Interviewer: The target is bacterial uS7, a protein of the small ribosomal subunit. Where does the nanobody sit on it?

Designer: On a mostly helical surface, where hydrophobic side chains lie among charged ones. All structures and binding effects here are computed, not measured.

Interviewer: The target sequence is: MPRRKYSKTQRNPVDPVYNDPVIGSTINKILKRGKKSVAERIMYEALETVEKKTGKPARDVYILAIRNVAPTVQVKSKRVGGATYQVPIEIEEDRRQALAITWLMQFAEARKGAGFAQKFAEEIIEASENRGGAIKKKIDTHKMAEANKAFSHYRF

The starting nanobody, numbered sequentially rather than by an antibody scheme, is: QVQLQESGGGLVQPGGSLRLSCAASGFTIRDNRMSWVRQAPGEGREWVSGILGSVDIKDYADSVKGRFTIARDNVKNTLYLLMDSLKSDDTAVYYCAKGYDGFIFFGVRTIESWGQGTQVTVSS

The predicted pose of the binder on its target:
């Protein structure tokens, strides 16, 4: 019997507009002061902009953006014999999505100009086309893991 | 209540083909992350192929790319695995699987519901 089932999927139910738990979990990550109505407005404004600019269903574009951004491997620092090494570690499938959403938000916020909803829409659109800051972060993360693959033995 | 019923397994010669079916009830395949997972004798479960229903994205394990095709019929609420160029290494029990809501990446760790499985045997 598995030690633990993944139980997080029902803590934040689907969002009221798209009925989609990926969008619901994004709204929860947008929360800065616990005001869900503000986070919902920001998310839906971003998705409306995505659909308007691309002519495609915003949910589909967003899922593609997450899929493109999500890393499969990253380095983790480990001490071995008093020295610190950057060791490549595979990222489990249940953690990849959260990282991708975090990077999309982080690099959206770093954009110049308009309010967050418009910057998030721009980052989502670019990520869906394999461009933008979050995509660069994924690429750099994978390059770091590749550069350190000689230390893979230290992950056990 | 979620139910998954596989069929279409059997004995086949190397190089042969099979089509597996999975009839689903209690939920819609169109809106869910669906997978085929196999278990060879004495081995752990290996994810084989999946479809992310909402965006119709299909993915395959490297071991089956170019030989297997995942498909679905949303009207019949049925998932398929078309297996071509079968090898002895493909011998396994094949399971239809439904993933937890809210996860878009494939893997056995995020599977919520399993079918009973159908045996595929590839031998000369």
């Amino acid at each position: 019997m598995p030690r633990r089932k993944y139980s997080k999927t029902q803590r934040n139910p689907v969002d009221p507009v798209y009925n989609d738990p990926v969008i619901g979990s994004t709204i929860n990550k947008i929360l800065k002061r616990g005001k869900k109505s503000v986070a919902e407005r920001i998310m839906y404004e971003a998705l409306e902009t995505v659909e308007k600019k691309t002519g495609k269903p915003a949910r589909d574009v967003y899922i593609l953006a997450i899929r493109n951004v999500a890393p499969t491997v990253q380095v983790k620092s480990k001490r071995v014999g008093g020295a610190t090494y950057q060791v490549p570690i595979e990222i489990e499938e249940d953690r990849r999505q959260a990282l991708a959403i975090t990077w999309l938000m982080q690099f959206a916020e770093a954009r110049k100009g308009a309010g967050f909803a418009q910057k998030f829409a721009e980052e989502i659109i670019e990520a869906s086309e394999n461009r933008g800051g979050a995509i660069k972060k994924k690429i750099d993360t994978h390059k770091m893991a590749e550069a350190n693959k000689a230390f893979s033995h230290y992950r056990f | 209540q979620v139910q998954l019923q596989e069929s279409g397994g059997g004995l086949v010669q190397p190089g042969g083909s099979l089509r597996l079916s999975c009839a689903a009830s209690g939920f819609t395949i169109r809106d869910n992350r669906m997978s085929w997972v196999r278990q060879a004798p004495g081995e752990g479960r290996e994810w084989v192929s999946g479809i992310l229903g909402s965006v119709d994205i299909k993915d395959y394990a490297d071991s089956v790319k170019g030989r297997f095709t995942i498909a679905r019929d949303n009207v019949k609420n049925t998932l398929y695995l078309l297996m071509d160029s079968l090898k002895s290494d493909d011998t396994a029990v094949y399971y239809c699987a439904k993933g937890y809501d809210g996860f878009i990446f494939f893997g056995v760790r995020t599977i919520e519901s399993w079918g009973q499985g159908t045996q595929v045997t590839v031998s000369s």

Does pairing Gly102Leu with Ile104Tyr in CDR3 leave binding unchanged?

Designer: No, predicted binding goes up. Ile104 rests against target Ile66. Tyr104 keeps that contact, extends to target Val22, Tyr62, Ile63 and Arg67, and hydrogen-bonds to target Asp20. A ring with a polar tip plausibly suits this hydrophobic patch with its acidic edge. Both mutated positions retain backbone hydrogen bonds to target Gln97, and the pose shifts, letting binder Ser54 bond to target Asp60. Neither mutation is isolated, and both enter the working design.

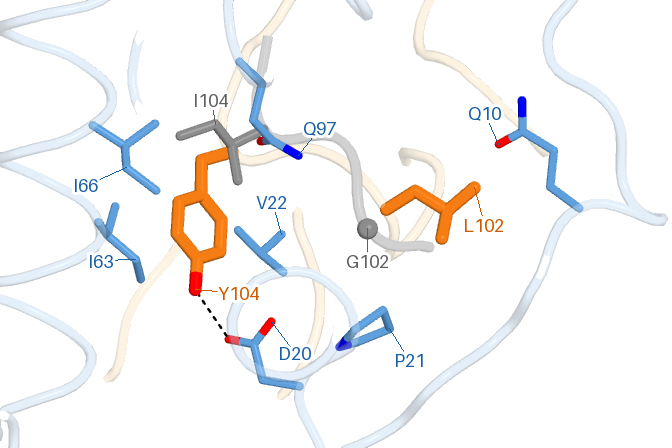
Gly102Leu and Ile104Tyr, with old side chains gray, new ones orange, and target residues including Asp20, Ile66 and Gln97 blue. Here and below, any dashes link polar atoms that lie close in one sampled model; the discussion ignores those that don't recur across predictions.

Interviewer: How would you characterise the impact of Phe103Ile and Phe106Gln on the bound state?

Designer: It is predicted to be greatly destabilised. In CDR3, Phe103 lies against target Tyr6 and Asp94, and Phe106 against target Arg67. Removing both rings may cost broad packing surfaces, but the variant has no reliable pose from which to read new contacts.

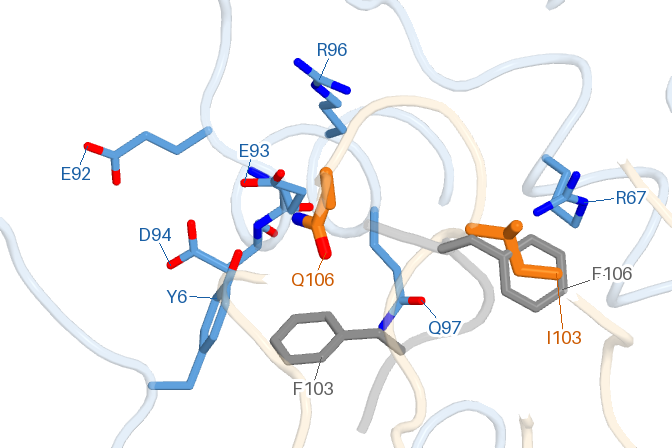
Phe103Ile and Phe106Gln, overlaid on the earlier pose near target Tyr6, Arg67 and Asp94.

Interviewer: Is the variant with Asp31Ala and Leu102Ile worth synthesizing for tighter binding?

Designer: No, it is expected to bind worse. Binder position 31, in CDR1, has no lasting target contact either way. Ile102 keeps the backbone bond to target Gln97 and adds packing against target Tyr6 and Pro21, so the contacts don't explain the loss.

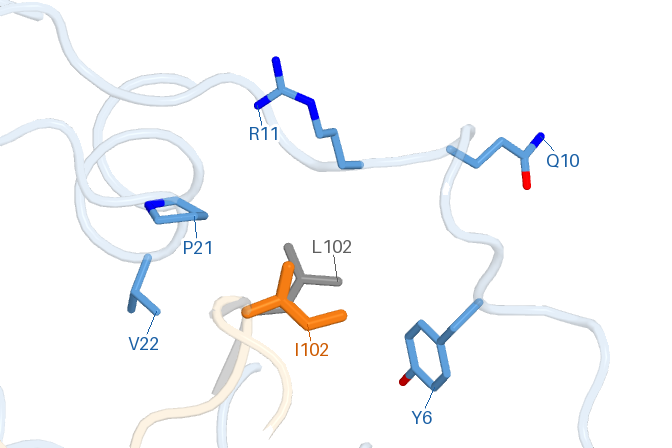
Leu102Ile with target Tyr6, Pro21 and Val22.

Interviewer: Does binding get worse or better with Gly53Gln and Tyr100Phe?

Designer: Much worse, the prediction says. Gly53 in CDR2 grazes target Asp60 and Ile63, while Tyr100 in CDR3 leans on target Tyr6. Glutamine might crowd the interface, or the lost hydroxyl might matter, but the variant can't be placed with confidence.

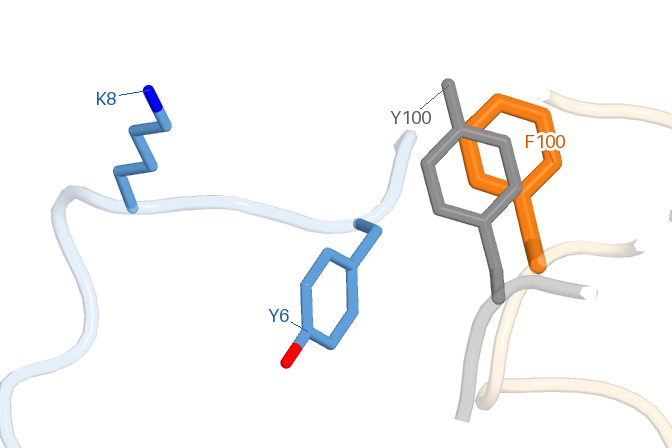
Tyr100Phe with target Tyr6 and Lys8.

Interviewer: Judge the variant with Asp101Pro and Leu102Asn: does binding drop?

Designer: No, computed binding climbs. Pro101 touches target Pro21, as the aspartate does. Asn102 now joins it there and preserves the backbone bond to target Gln97. Binder Tyr100 and Phe103 let go of target Tyr6, while binder Arg109 no longer sits near the like charge of target Arg3. Proline may steady CDR3, and reduced repulsion may help. The working design takes both mutations.

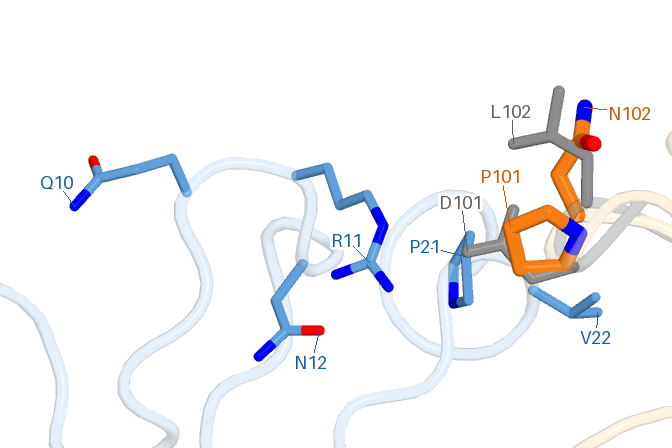
Asp101Pro and Leu102Asn with target Asn12, Pro21 and Val22.

Interviewer: Is the variant with Ser54Arg and Asp59Pro worse at binding than the working design?

Designer: Yes, it is predicted to be far worse, with no dependable pose. These CDR2 mutations remove the serine that hydrogen-bonds to target Asp60 and the aspartate that forms a salt bridge with target Arg67. Arginine is probably too long to stand in for serine, and proline offers no charge.

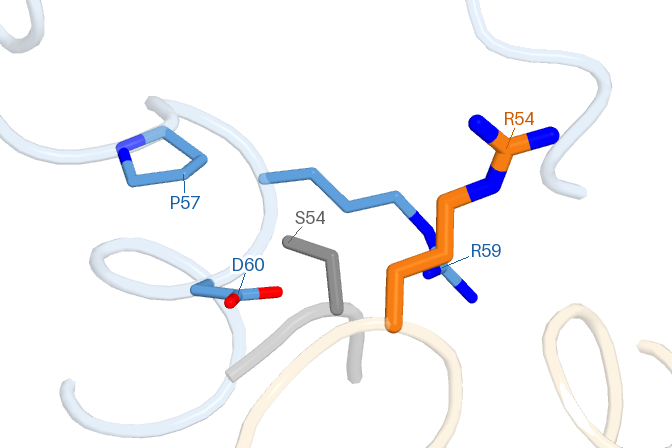
Ser54Arg, overlaid on the earlier pose near target Pro57, Arg59 and Asp60.

Interviewer: Do Val55Asn and Tyr104Lys leave binding unchanged?

Designer: No, modelled binding falls sharply, and no convincing pose emerges. Val55 in CDR2 fits against target Pro57 and Asp60, and asparagine makes that spot polar. Lys104 would put a positive charge where the ring covers target Ile63, Ile66 and Arg67. Either could be costly.

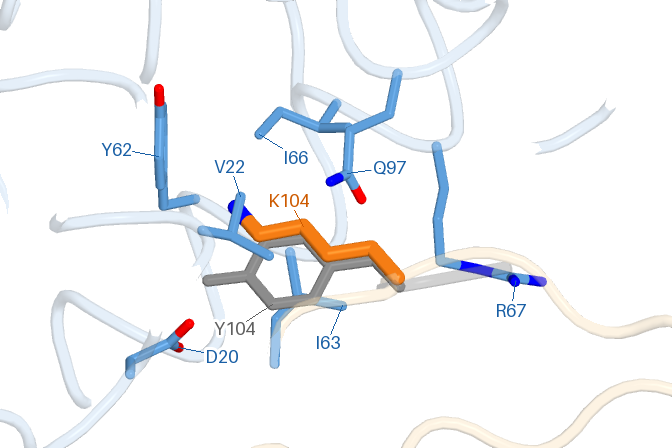
Tyr104Lys, overlaid on the earlier pose near target Asp20, Ile66 and Arg67.

Interviewer: What do Ser54Asn and Tyr104Ile do to the bound state?

Designer: They destabilise it in the prediction. Ile104 still meets target Ile63 and Ile66, but falls short of target Asp20, Val22 and Tyr62. Asn54 only brushes target Asp60, without serine's hydrogen bonds. The pose shifts, and contacts gained by binder Ile57, Val108 and Arg109 apparently don't compensate.

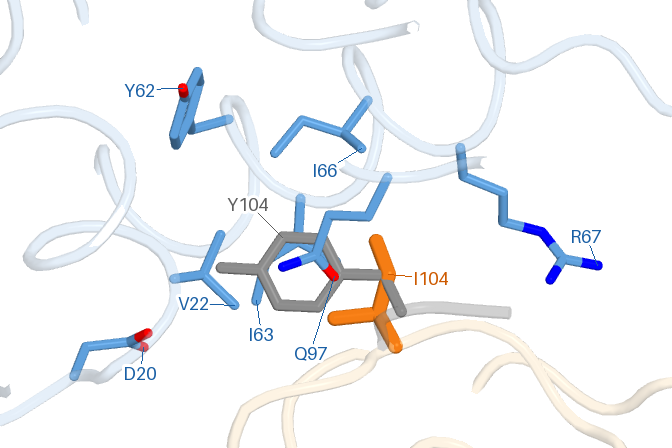
Tyr104Ile with target Asp20, Val22, Ile63 and Ile66.

Interviewer: If I want tighter binding, is Phe103Met with Thr110Arg worth making?

Designer: Probably not; predicted binding looks about the same. In CDR3, Met103 trades the ring's contact with target Asp94 for one with target Gln97. Arg110 replaces packing against target Glu93 with a salt bridge to target Asp94, and binder Phe105 loses touch with target Arg96. The gains and losses may cancel. The working design stays as it is.

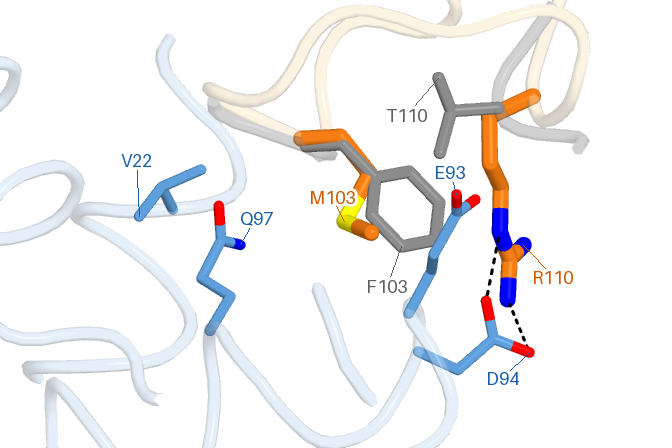
Phe103Met and Thr110Arg with target Glu93, Asp94 and Gln97.

Interviewer: Is binding better or worse with Pro101Leu and Tyr104Glu?

Designer: Far worse, as computed, and the new contacts are too uncertain to describe. Leucine gives up proline's rigidity beside target Pro21. Glu104 would bring a negative charge to the hydrophobic patch and to target Asp20, which seems a poor substitute for a ring that can donate a hydrogen bond.

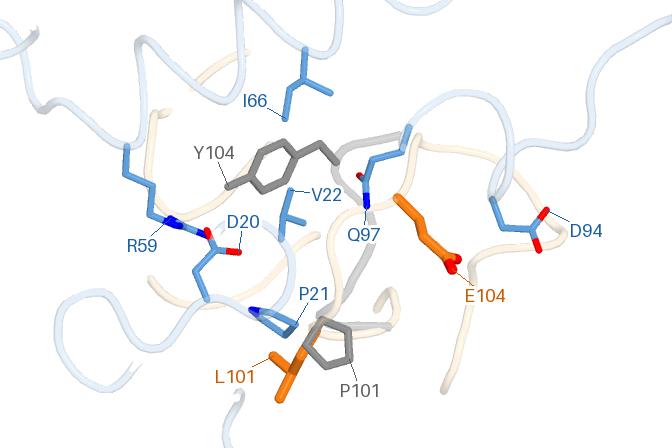
Pro101Leu and Tyr104Glu, overlaid on the earlier pose near target Asp20, Pro21 and Ile66.

Interviewer: Judge Gly53Lys with Val55Tyr: does binding drop?

Designer: Yes, predicted binding drops steeply. Where glycine only skims the surface, Lys53 puts a positive charge near target Arg59. Tyr55 hydrogen-bonds to target Asp60, but lacks valine's backbone bond to it and its contact with target Pro57. Binder Ser54 and Ile57 also lose contacts, suggesting that repulsion and bulk disturb CDR2.

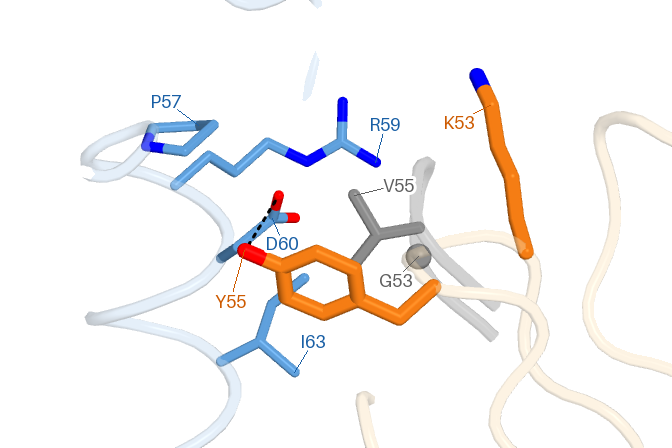
Gly53Lys and Val55Tyr with target Pro57, Arg59 and Asp60.

Interviewer: Does Gly53Lys with Thr110Tyr bind worse than the working design?

Designer: Yes, much worse in the prediction. Tyr110 keeps threonine's contact with target Glu93 and adds a hydrogen bond to its backbone. However, Lys53 presses against target Arg59, and binder Leu52, Ser54 and Val55 each lose a contact. The lysine is a likely culprit in both variants carrying it, though neither isolates it.

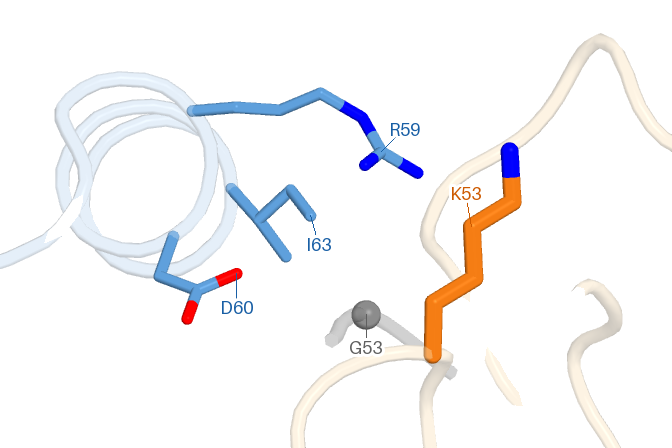
Gly53Lys with target Arg59, Asp60 and Ile63.

Interviewer: Is binding unchanged by Asn102Gln and Tyr104Trp?

Designer: No, it is expected to weaken greatly, and the variant finds no trustworthy pose. Glutamine lengthens the side chain beside target Pro21. Tryptophan is aromatic but bulkier than tyrosine, with no hydroxyl for target Asp20. The fit here may depend on exact size and shape.

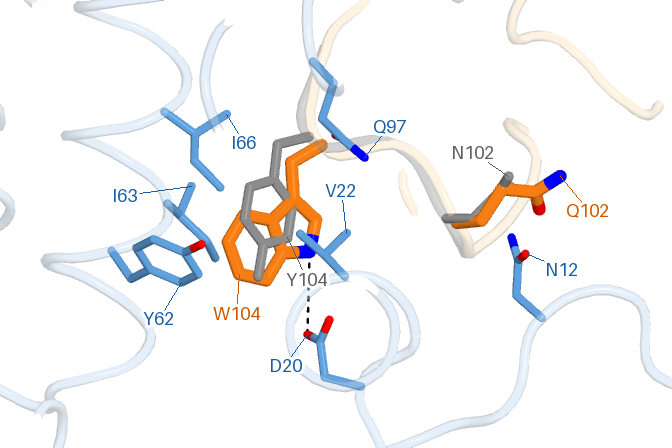
Asn102Gln and Tyr104Trp with target Asn12, Asp20 and Ile66.

Interviewer: How do Gly53Ser and Phe103Tyr affect the bound state?

Designer: The modelled complex is less stable. Tyr103 rests on target Asp94 just as phenylalanine does. Ser53 makes no consistent contact, and neighbouring Ser54 and Val55 lose their backbone bonds to target Asp60. Perhaps glycine permits a CDR2 shape that even a small side chain disturbs.

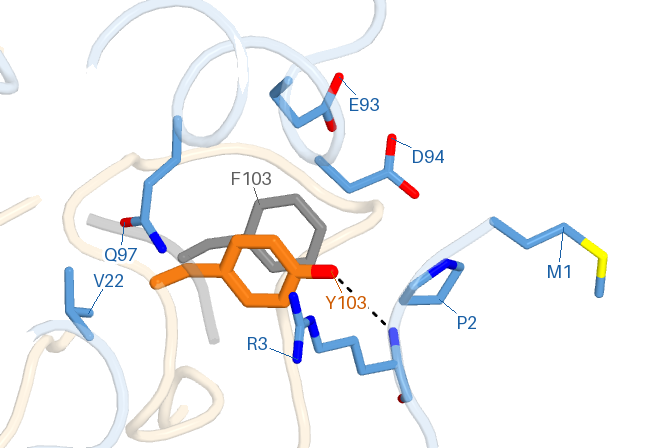
Phe103Tyr with target Glu93, Asp94 and Gln97.

Interviewer: Would Phe103Tyr with Phe105Ile be worth synthesizing for tighter binding?

Designer: Yes, likely so, since predicted binding improves. Tyr103 maintains the contact with target Asp94. In CDR3, Ile105 keeps target Arg67 and Gln97 but gives up the ring's contacts with target Ile66, Ala70 and Arg96. Binder Arg109 gains packing against target Glu92 and Asp94 and a backbone bond to target Glu93, so a smaller residue may let the loop settle onto that acidic stretch. The CDR2 backbone bonds to target Asp60 disappear here too, so their loss alone doesn't explain the previous result. Both mutations join the working design.

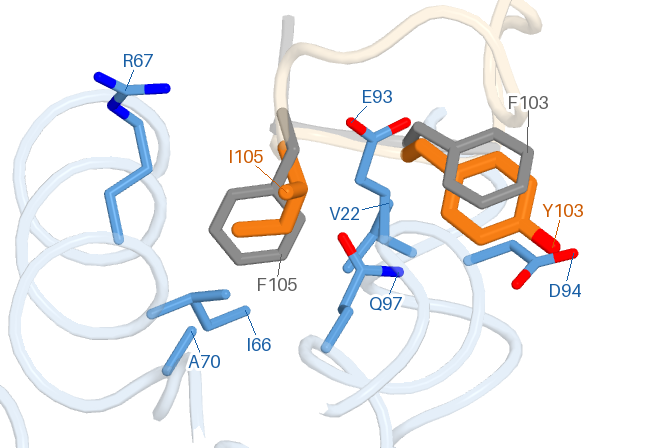
Phe103Tyr and Phe105Ile with target Arg67, Asp94 and Gln97.

Interviewer: Does binding get worse or better with Pro101Asp and Tyr104Ile?

Designer: Far worse, by the prediction. Both restore starting residues. Asp101, like the proline here, hardly reaches the target. Ile104 retains backbone bonds to target Arg67 and Gln97 and some hydrophobic packing, but loses target Asp20, Val22 and Tyr62. That again points to tyrosine's reach, although losing proline may contribute.

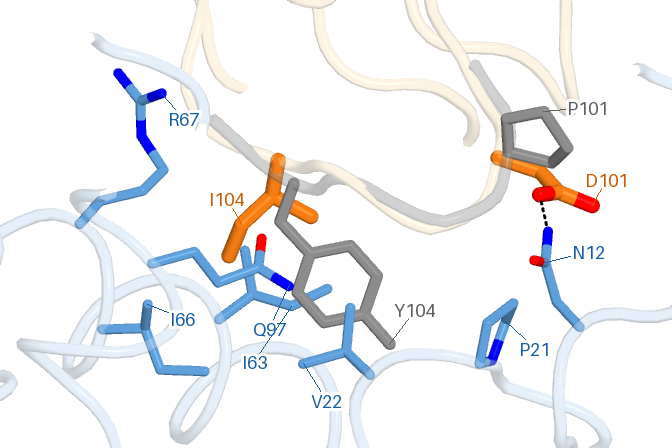
Pro101Asp and Tyr104Ile near target Pro21, Ile63 and Ile66, with the old binder overlaid on the new pose.

Interviewer: Which design comes out best overall?

Designer: The one carrying Asp101Pro, Gly102Asn, Phe103Tyr, Ile104Tyr and Phe105Ile. It is predicted to bind far better than the start, with moderate confidence in the modelled interface.

Its sequence is: QVQLQESGGGLVQPGGSLRLSCAASGFTIRDNRMSWVRQAPGEGREWVSGILGSVDIKDYADSVKGRFTIARDNVKNTLYLLMDSLKSDDTAVYYCAKGYPNYYIFGVRTIESWGQGTQVTVSS

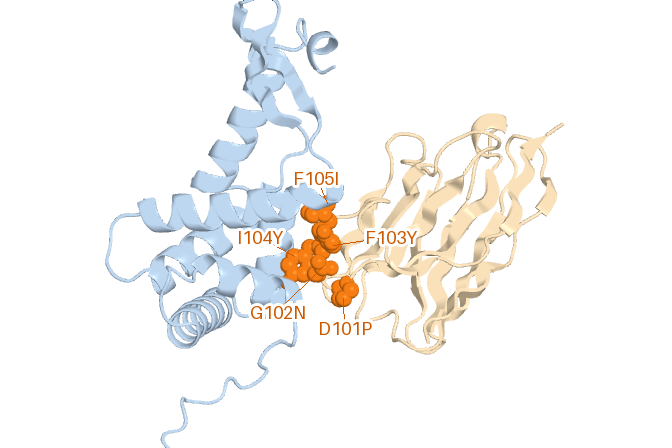
The whole final complex, with the target pale blue, the binder pale orange, and side chains that differ from the start as orange spheres.

Interviewer: So what does this target want from a binder?

Designer: The predictions favor an interface led by CDR3. Tyr104 spans target Val22, Tyr62, Ile63, Ile66 and Arg67 while hydrogen-bonding to target Asp20, and the binder backbone at 102 and 104 holds target Gln97. Around it, they favor Pro101 paired with a compact, polar Asn102, and an aromatic Tyr103 paired with an aliphatic Ile105. Charges are complementary: binder Arg109 meets target Glu92 and Asp94, and binder Asp59 meets target Arg67, which binder Phe106 also covers. In CDR2, they favor keeping Gly53 and Ser54 small, with hydrophobic Leu52 and Val55 against target Ile63 and Asp60.

Because the mutations come in pairs, the warnings are inferences. The predictions argue against any side chain at binder position 53, especially a positive one near target Arg59, and against replacing binder Tyr104 with something charged, shorter or bulkier.